Mutating a minibinder against a bacterial iron chaperone

The starting design is a helical minibinder of 90 residues that rests mainly its third and fourth helices against its target, an iron chaperone from the Terrabacteria group. The target sequence may represent one domain of that protein.

Target sequence: MAFYSEFLDQLDNQEHRMVLEKVLDWVSETYPQLGGKIAWKQPMFTDHGTFIIGFSVAKNNFAFTPESVTISKFETQIEKTGYTHTPNIVRVPFDAKIDYELIGKMIEFNIEDKKDYSNFFRK

Starting binder sequence: QGYEPLTDKEKEEAIKRLKKAIEKDKEIKDVDLAVKVLKELIKLLEEGKYTEGELIEIIMKKLGVSEELFFKVYFRYYPIYDEIKEKRNQ

Modelled complex:
Amino acid sequence: MAFYSEFLDQLDNQEHRMVLEKVLDWVSETYPQLGGKIAWKQPMFTDHGTFIIGFSVAKNNFAFTPESVTISKFETQIEKTGYTHTPNIVRVPFDAKIDYELIGKMIEFNIEDKKDYSNFFRK
Amino acid sequence: QGYEPLTDKEKEEAIKRLKKAIEKDKEIKDVDLAVKVLKELIKLLEEGKYTEGELIEIIMKKLGVSEELFFKVYFRYYPIYDEIKEKRNQ
């Protein structure tokens, strides 16, 4: 049973649930070395106790954060997808094409860049 | 994102609404301190120049709050503020 199953069960819109489930399953299957936990009601993937990527839900989009450093590094690529973002989150409309390659690059960058980190978030 | 910050009046109204939500959170014992964390988060995130770890360090030092209280506000309540801001710009 995936650690995010109760988070998904809270979603009322079943089409949105299916989209987000596919994304979370893809991350878990592609990066099985990542730990997973629910923190503050949000699914988070971790590596050696540090935060790698977290997910949340709004009405018409899900959002993810790979931390602001990573959003800044990939800003041009994020904007090419048509996703909106703040300095700290990326918003993905539920009806948009999911850019798994971009998400994967952000995760891989965080795994490598944070390999020597001991704090949950970058300082 | 392309959204403009809320005006001071709109912020006051949003924070008042969020204070009521925080008051109902049984895991938050010091509502006034949580609201101070929220206000500081709003300010720093509008500046848009801090990493998540910098936000934590600044706010914990300034307000003397625990990491746990910081994270409760950052993940439970700031997103509600952000959604209010997004809706105003729709």

All structures here are models, and every verdict on binding comes from calculation rather than experiment.

On the binder's fourth helix, Phe71 and Phe75 lie against the target's Trp40 and Phe121, with Phe75 also reaching target Met44. Farther along, binder Asp82 forms a salt bridge with target Arg91. On the third helix, Ile56 touches target Phe121, while Glu52 hydrogen-bonds to target Ser68 and Asn88 and sits close to the like-charged target Glu67. Binder Thr51 and Gly53 hydrogen-bond to the backbone of target Arg122, and binder Leu45 packs against target Asn88. Each trial mutates the best design so far, called the template, and is compared with it.

Trial 1 combines E68K and F71Y, and against the template this variant loses on predicted affinity. In the template, binder Glu68 only grazes target Trp40, while Phe71 packs against target Trp40 and Phe121. One mutation reverses a charge and the other adds a hydroxyl to a ring in a nonpolar contact. The variant cannot be placed confidently on the target, so its new contacts are unknown.

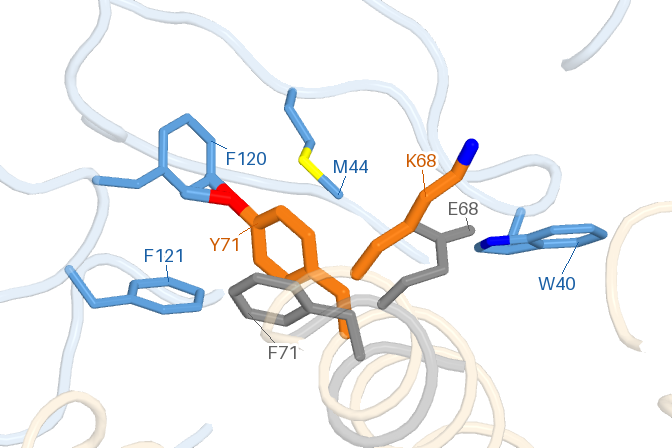
F71Y and E68K near target Trp40, Met44, Phe120 and Phe121, with old side chains in gray, new ones in orange and target residues in blue. Each close-up shows one of several predicted models, with close polar atoms joined by dashes; the text counts only contacts that most of the models share.

When L55Q and F71W are introduced in trial 2, predicted binding is essentially unchanged. Binder Trp71 packs on target Trp40 and Phe121 as the phenylalanine does, and Gln55 gives up the leucine's faint touch on target Asn88. Binder Tyr74 gains a hydrogen bond to Asn88, and the Phe75 backbone gains one to target Gln42. However, binder Glu52 loses its bond to Asn88, and both Glu52 and Ile56 come off Phe121. The gains and losses may cancel, and the template stays as it is.

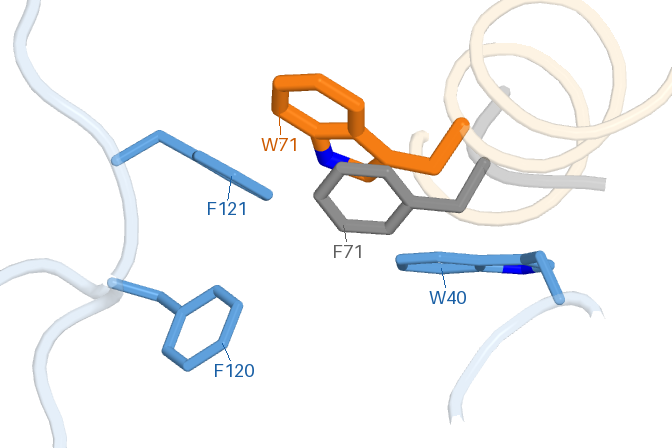
F71W beside target Trp40, Phe120 and Phe121.

Once E68K and F71E are introduced in trial 3, the modelled interaction weakens sharply. A carboxylate replaces the ring that lies on target Trp40 and Phe121, and no reliable pose emerges. With Lys68 present, glutamate at binder position 71 fares worse than tyrosine, although neither trial tests that position alone.

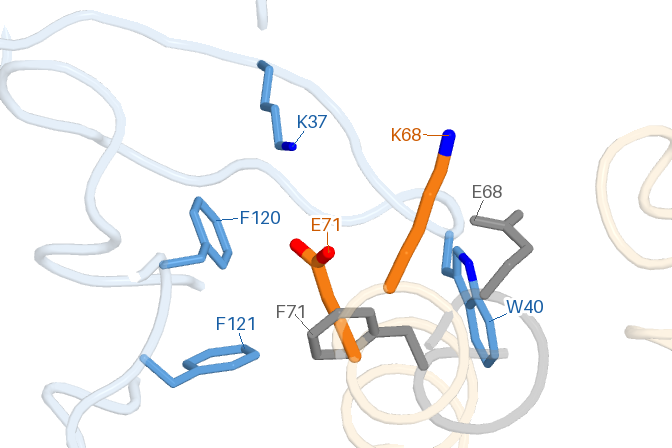
F71E and E68K near target Lys37, Trp40, Phe120 and Phe121.

Trial 4 carries E52S and F71M, and its computed affinity decreases relative to the template. Serine is probably too short to reproduce binder Glu52's bonds to target Ser68 and Asn88, and methionine offers a flexible chain in place of Phe71's flat ring. The docking is uncertain, and either change could be responsible.

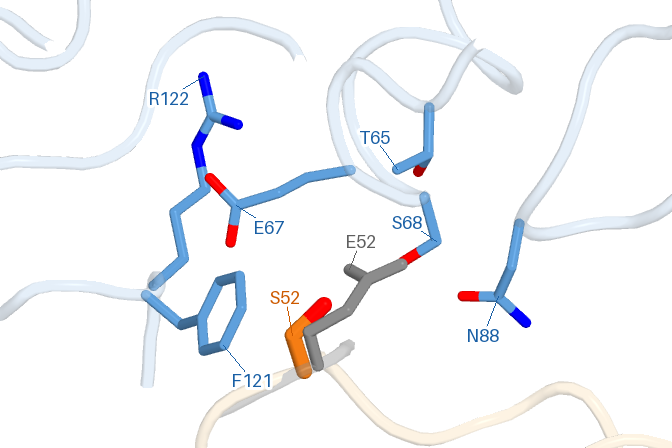
E52S among target Glu67, Ser68, Asn88 and Phe121.

Introduce Y50S and F71V, as trial 5 does, and the result is a decline in predicted binding. Binder Tyr50 is a loop residue that only brushes target Ser68 and Asn88. Valine at 71 has less reach toward target Trp40 and Phe121 and suits a helix less well than phenylalanine. Without a dependable pose, the effects of shrinking these side chains remain conjecture.

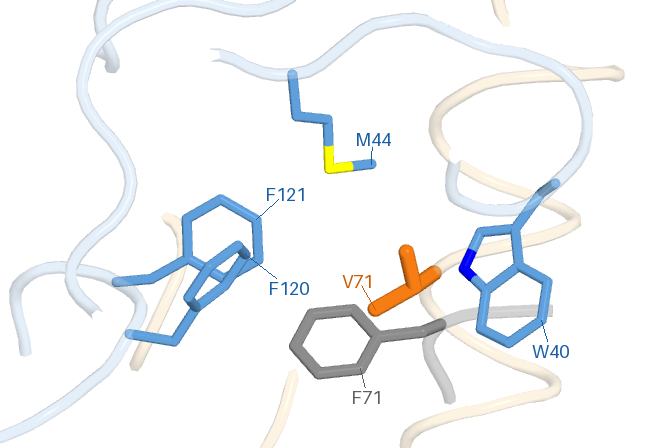
F71V near target Trp40, Met44, Phe120 and Phe121.

The F71K and D82A variant of trial 6 loses heavily to the template on predicted affinity. Lysine brings a positive charge to the binder position facing target Trp40 and Phe121, and alanine removes the carboxylate that pairs with target Arg91. The model finds no convincing placement, plausibly because two separate parts of the interface change at once.

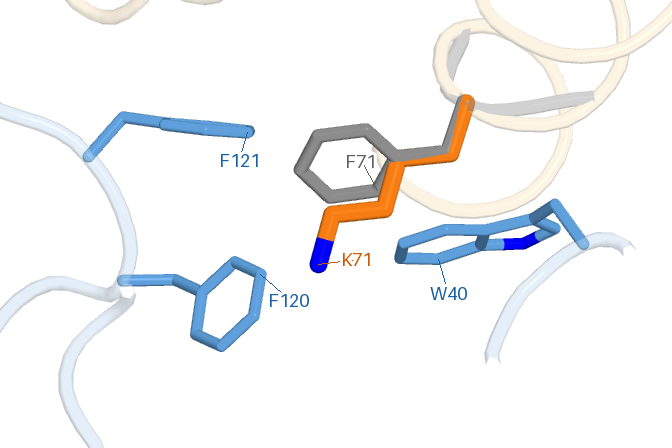
F71K laid onto the template's pose, beside target Trp40, Phe120 and Phe121.

With F71L and Y74I in trial 7, binding is predicted to be greatly weakened. Binder Phe71 loses its ring, as does Tyr74, which lightly touches target Asn88 in the template. Both replacements are hydrophobic, yet the complex has no well-defined arrangement, which suggests that nonpolar character alone is not enough along this stretch of helix.

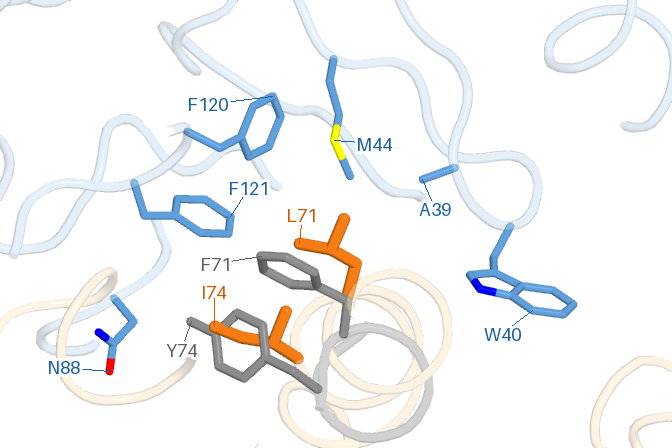
F71L and Y74I near target Trp40, Asn88, Phe120 and Phe121.

Once trial 8 brings in E52T and F71Y, the computed interaction weakens. Threonine can form hydrogen bonds, but it lacks the length and charge that binder Glu52 presents to target Ser68 and Asn88. The pose is again unresolved. Tyr71 has now lost with two different partners, which casts suspicion on it without isolating it.

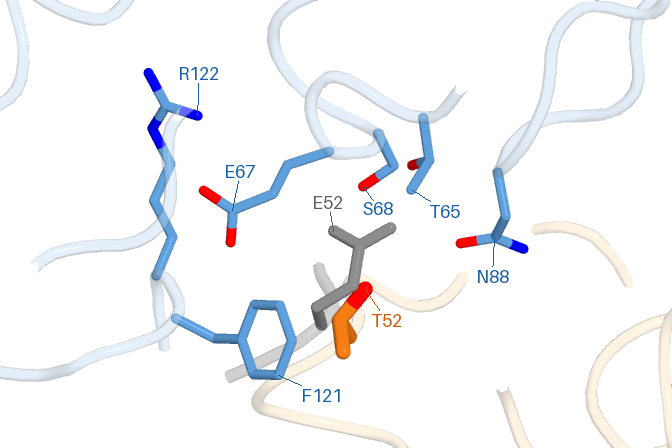
E52T among target Glu67, Ser68, Asn88 and Phe121.

Trial 9 pairs F71H with R76M, and expected affinity falls below the template's. Histidine puts a smaller, more polar ring where binder Phe71 meets target Trp40 and Phe121. Methionine removes the charge of binder Arg76, which only skims Trp40. No trustworthy pose is available to show which change matters.

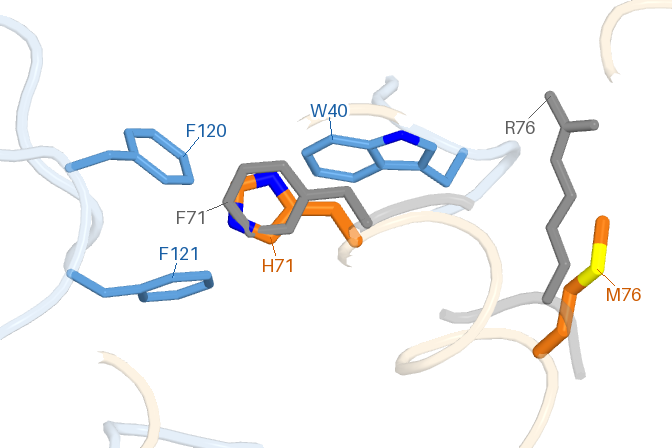
F71H and R76M near target Trp40, Phe120 and Phe121.

Introducing I56T and F75L in trial 10 gives a decline in modelled binding. Binder Ile56 and Phe75 both pack on target Phe121, and Phe75 also covers target Trp40 and Met44. The variant does not settle in one place, and a reasonable inference is that the smaller replacements leave this nonpolar patch poorly covered.

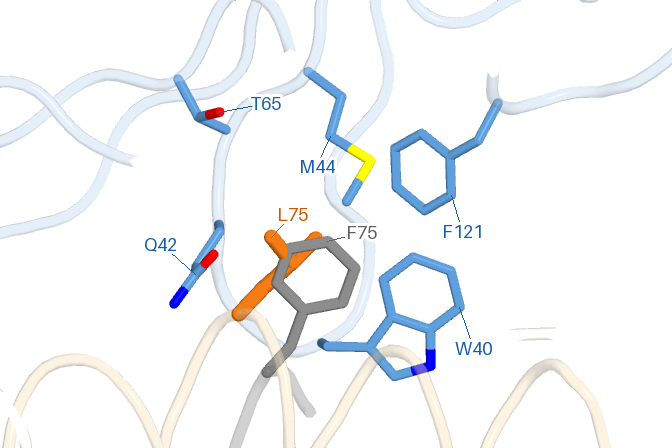
F75L near target Trp40, Gln42, Met44, Thr65 and Phe121.

Against the template, trial 11's combination of Q1S, I56V and F75N loses on predicted affinity. Binder Gln1 makes only a glancing contact with target His85. Valine trims Ile56, and asparagine puts a polar amide where Phe75 meets target Trp40, Met44 and Phe121. The placement is unreliable, but the result agrees with trial 10 that reducing binder positions 56 and 75 together is costly.

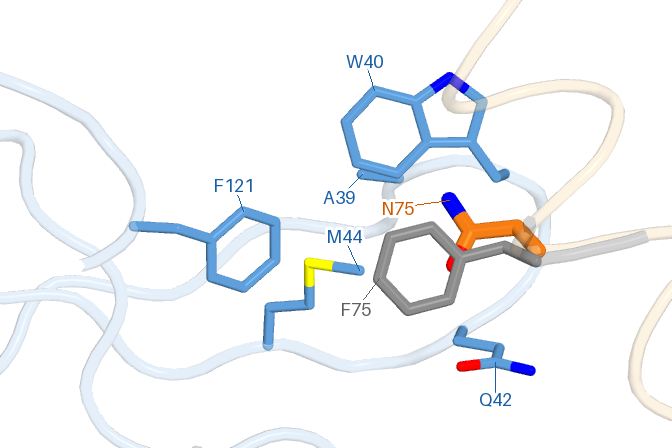
F75N laid onto the template's pose, near target Trp40, Gln42, Met44 and Phe121.

When L55E, F71M and Y74F are introduced in trial 12, predicted binding is weakened. Binder Leu55 and Tyr74 both lie at the edge of target Asn88, and the mutations add a charge to the first and strip the hydroxyl from the second. Methionine again replaces the ring facing target Trp40 and Phe121. No clear pose results, so the contacts cannot explain the loss.

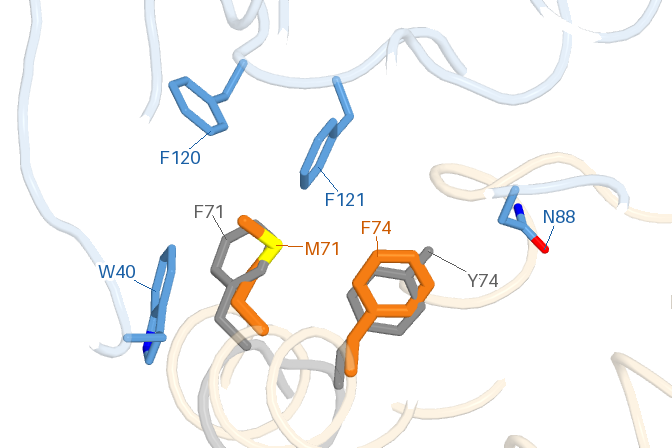
F71M and Y74F near target Trp40, Asn88, Phe120 and Phe121.

Once E54Y, L55K and Y74Q are introduced in trial 13, the modelled interaction weakens greatly, and the binder has no confident position. The original residues make only marginal contacts, binder Glu54 with target Arg122 and Lys123, and binder Leu55 and Tyr74 with target Asn88. Removing an acid and adding a lysine near the target's basic tail may be unfavorable, or the changes may disturb the packing of the binder's own helices.

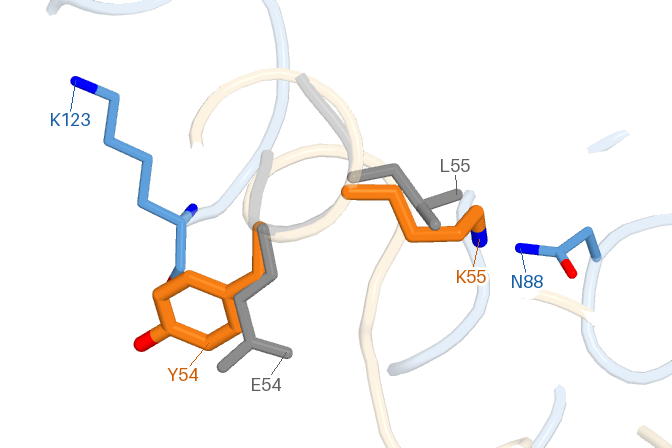
E54Y and L55K laid onto the template's pose, near target Asn88 and Lys123.

Trial 14 carries F71E and E86Q, and its predicted affinity increases greatly relative to the template. Binder Glu71 still packs on target Trp40 but touches Phe120 in place of Phe121. Binder Gln86 packs against target Arg91, which the glutamate hardly reaches. The binder's Phe75 backbone also gains a hydrogen bond to target Gln42, and binder Tyr78 comes to rest on target Ile89, suggesting that the fourth helix seats more fully.

Position 71 therefore does not need a ring. The same F71E loses heavily alongside E68K in trial 3, so its partners matter, and neither mutation here can take the credit alone. Both are carried forward in the new template.

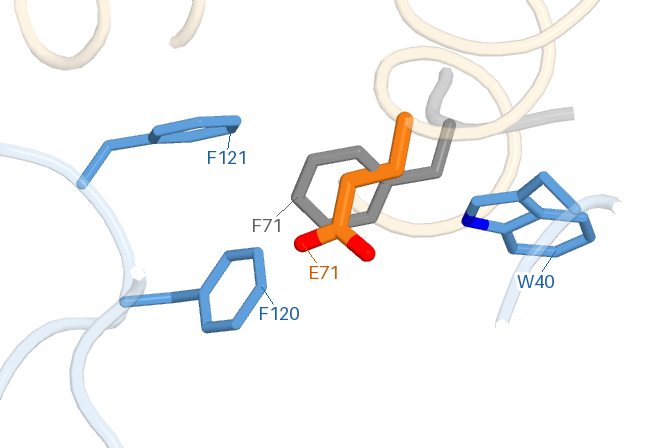
F71E beside target Trp40, Phe120 and Phe121.

Introduce E52K and F70M in trial 15 and predicted binding declines steeply. Binder Glu52 sits near target Glu67, so a lysine might seem the better electrostatic match. But lysine cannot accept hydrogen bonds as the glutamate does at target Ser68, which may outweigh any attraction. Binder Phe70, in slight contact with target Phe121, loses its ring at the same time, and the pose is too uncertain to divide the blame.

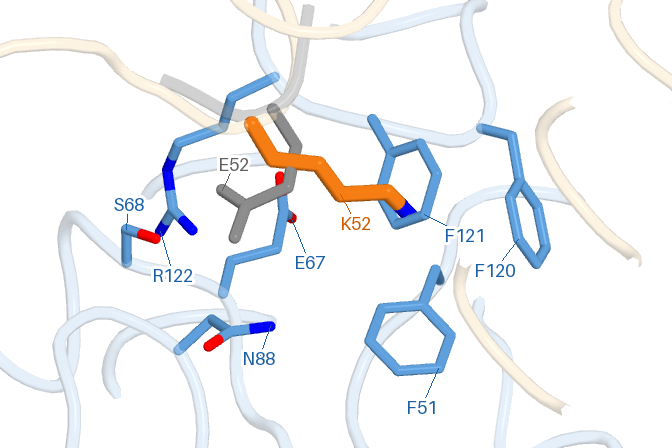
E52K laid onto the template's pose, near target Glu67, Ser68, Asn88 and Phe121.

The Q1M, E4K and R76M variant of trial 16 loses to the template by a wide margin on computed affinity. Binder Met1 just reaches target His85, Thr86 and Pro87, where the glutamine has no lasting contact, and position 4 stays off the target. Met76 keeps the arginine's packing on target Trp40 while removing a positive charge near target Lys41. Binder Glu83 loses its packing on target Ala58 and its bond to the backbone of target Lys59. These modest changes do not readily explain so large a drop.

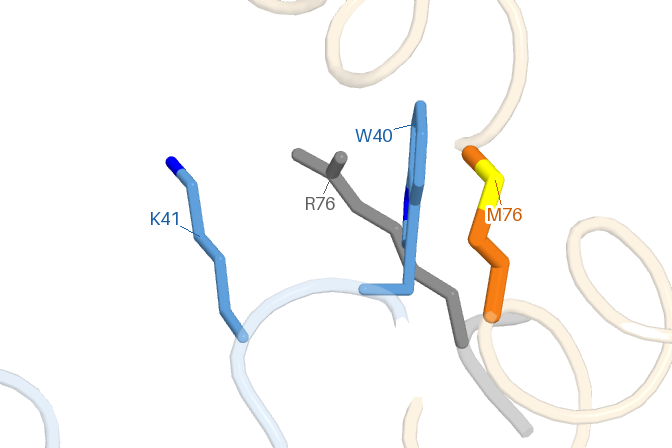
R76M beside target Trp40 and Lys41.

When K43E, P79K and K85I are introduced in trial 17, predicted binding is improved. Binder Lys79 trades the proline's packing on target Ile89 for a hydrogen bond to the backbone of target Val57, and removing a proline may also let the helix run more regularly. Ile85 makes no steady contact, but it removes a positive charge close to target Arg91. Position 43 is off the interface before and after. Binder Glu83 again loses its bond to target Lys59, so that bond appears dispensable. The individual contributions are not separated, and all three mutations enter the template.

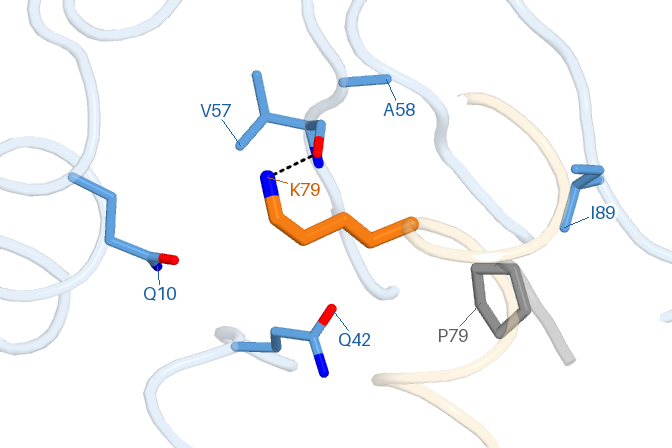
P79K near target Gln42, Val57, Ala58 and Ile89.

Once E52D and E71G are introduced in trial 18, the predicted interaction weakens drastically. In the current template, binder Glu71 forms a salt bridge with target Lys37 and packs on target Phe120. Glycine can do neither and tends to destabilize helices. Aspartate keeps the charge of binder Glu52 but shortens its reach toward target Ser68 and Asn88. Either could account for the variant's lack of a settled pose.

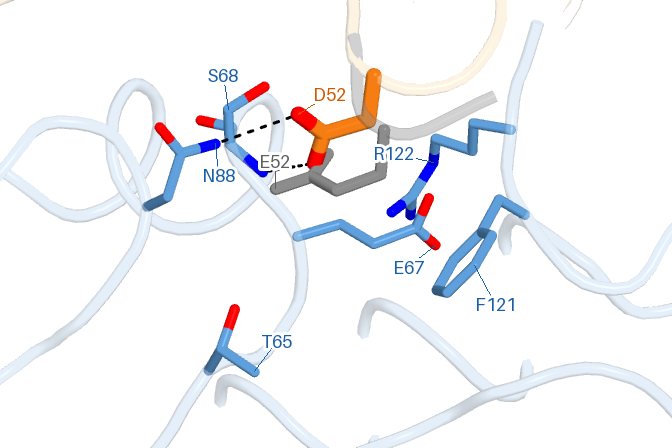
E52D among target Glu67, Ser68, Asn88 and Phe121.

Trial 19 carries R76M and Y78I, and its computed affinity increases relative to the template. Binder Ile78 packs on target Thr65, Asn88 and Ile89, where the tyrosine packs only on Ile89, so the compact branched side chain seems to fit this surface better. Met76 stays against target Trp40 but gives up the arginine's bond to its backbone. Binder Tyr3 and Tyr74 gain hydrogen bonds to target Asn88, and Tyr3 also packs against it. In exchange, binder Leu18's packing and Asp25's hydrogen bond at Trp40 are lost, as is Phe75's packing on target Gln42. R76M also appears in two losing variants, which makes Y78I the more tempting explanation, but it is never tested alone. Both mutations are kept.

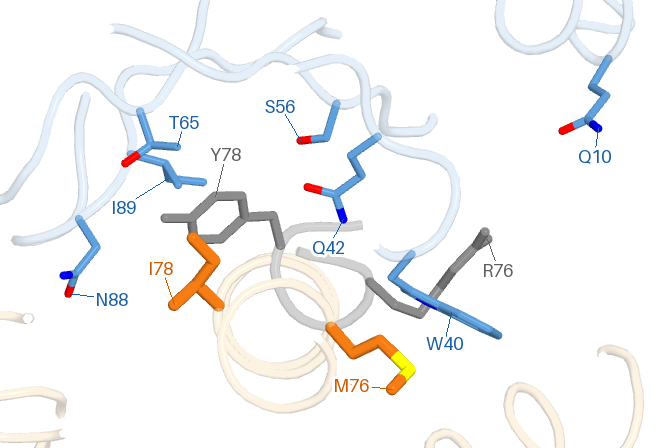
Y78I and R76M near target Trp40, Thr65, Asn88 and Ile89.

The trial 19 design is the best overall. It carries K43E, F71E, R76M, Y78I, P79K, K85I and E86Q, has a confidently modelled interface, and is predicted to bind far better than the starting design.

Final binder sequence: QGYEPLTDKEKEEAIKRLKKAIEKDKEIKDVDLAVKVLKELIELLEEGKYTEGELIEIIMKKLGVSEELFEKVYFMYIKIYDEIIQKRNQ

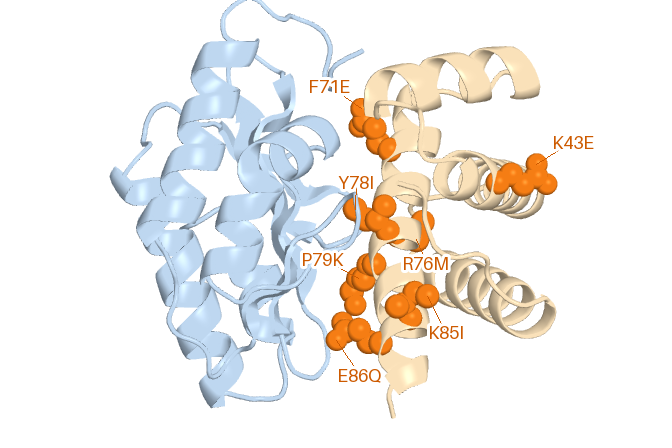
The whole final complex, with the target in pale blue, the binder in pale orange and side chains that differ from the start as orange spheres.

The predictions favor a binder with a nonpolar center on its fourth helix. Phe75 lies against target Met44, Phe51, Thr65, Phe120 and Phe121, with its backbone bonded to target Gln42. Binder Phe70 and Tyr74 add rings against Phe121, a branched Ile78 covers target Thr65, Asn88 and Ile89, and Met76 joins binder Ala21 and Asp25 on target Trp40.

Around that center, the models favor polar groups with enough reach to meet specific partners. Binder Glu52 bonds to target Ser68 and Asn88, and the hydroxyl-bearing Tyr3 and Tyr74 also bond to Asn88. Binder acids meet the target's bases, with Glu71 at Lys37, Glu57 at Lys123 and Asp82 at Arg91. Binder Gln86 packs on Arg91 and bonds to target Asn61, while Lys79 bonds to the backbone of target Val57, and Thr51 and Gly53 hold that of target Arg122.

The predictions discourage shortening Glu52 or reversing its charge, shrinking Ile56 and Phe75 together, replacing Tyr74, removing Asp82 and introducing E68K. Positive charge beside target Arg91 and a proline at binder position 79 also look worth avoiding. All of this comes from combined mutations, and F71E and R76M each appear in both winning and losing variants, so a substitution is best judged together with the others it accompanies.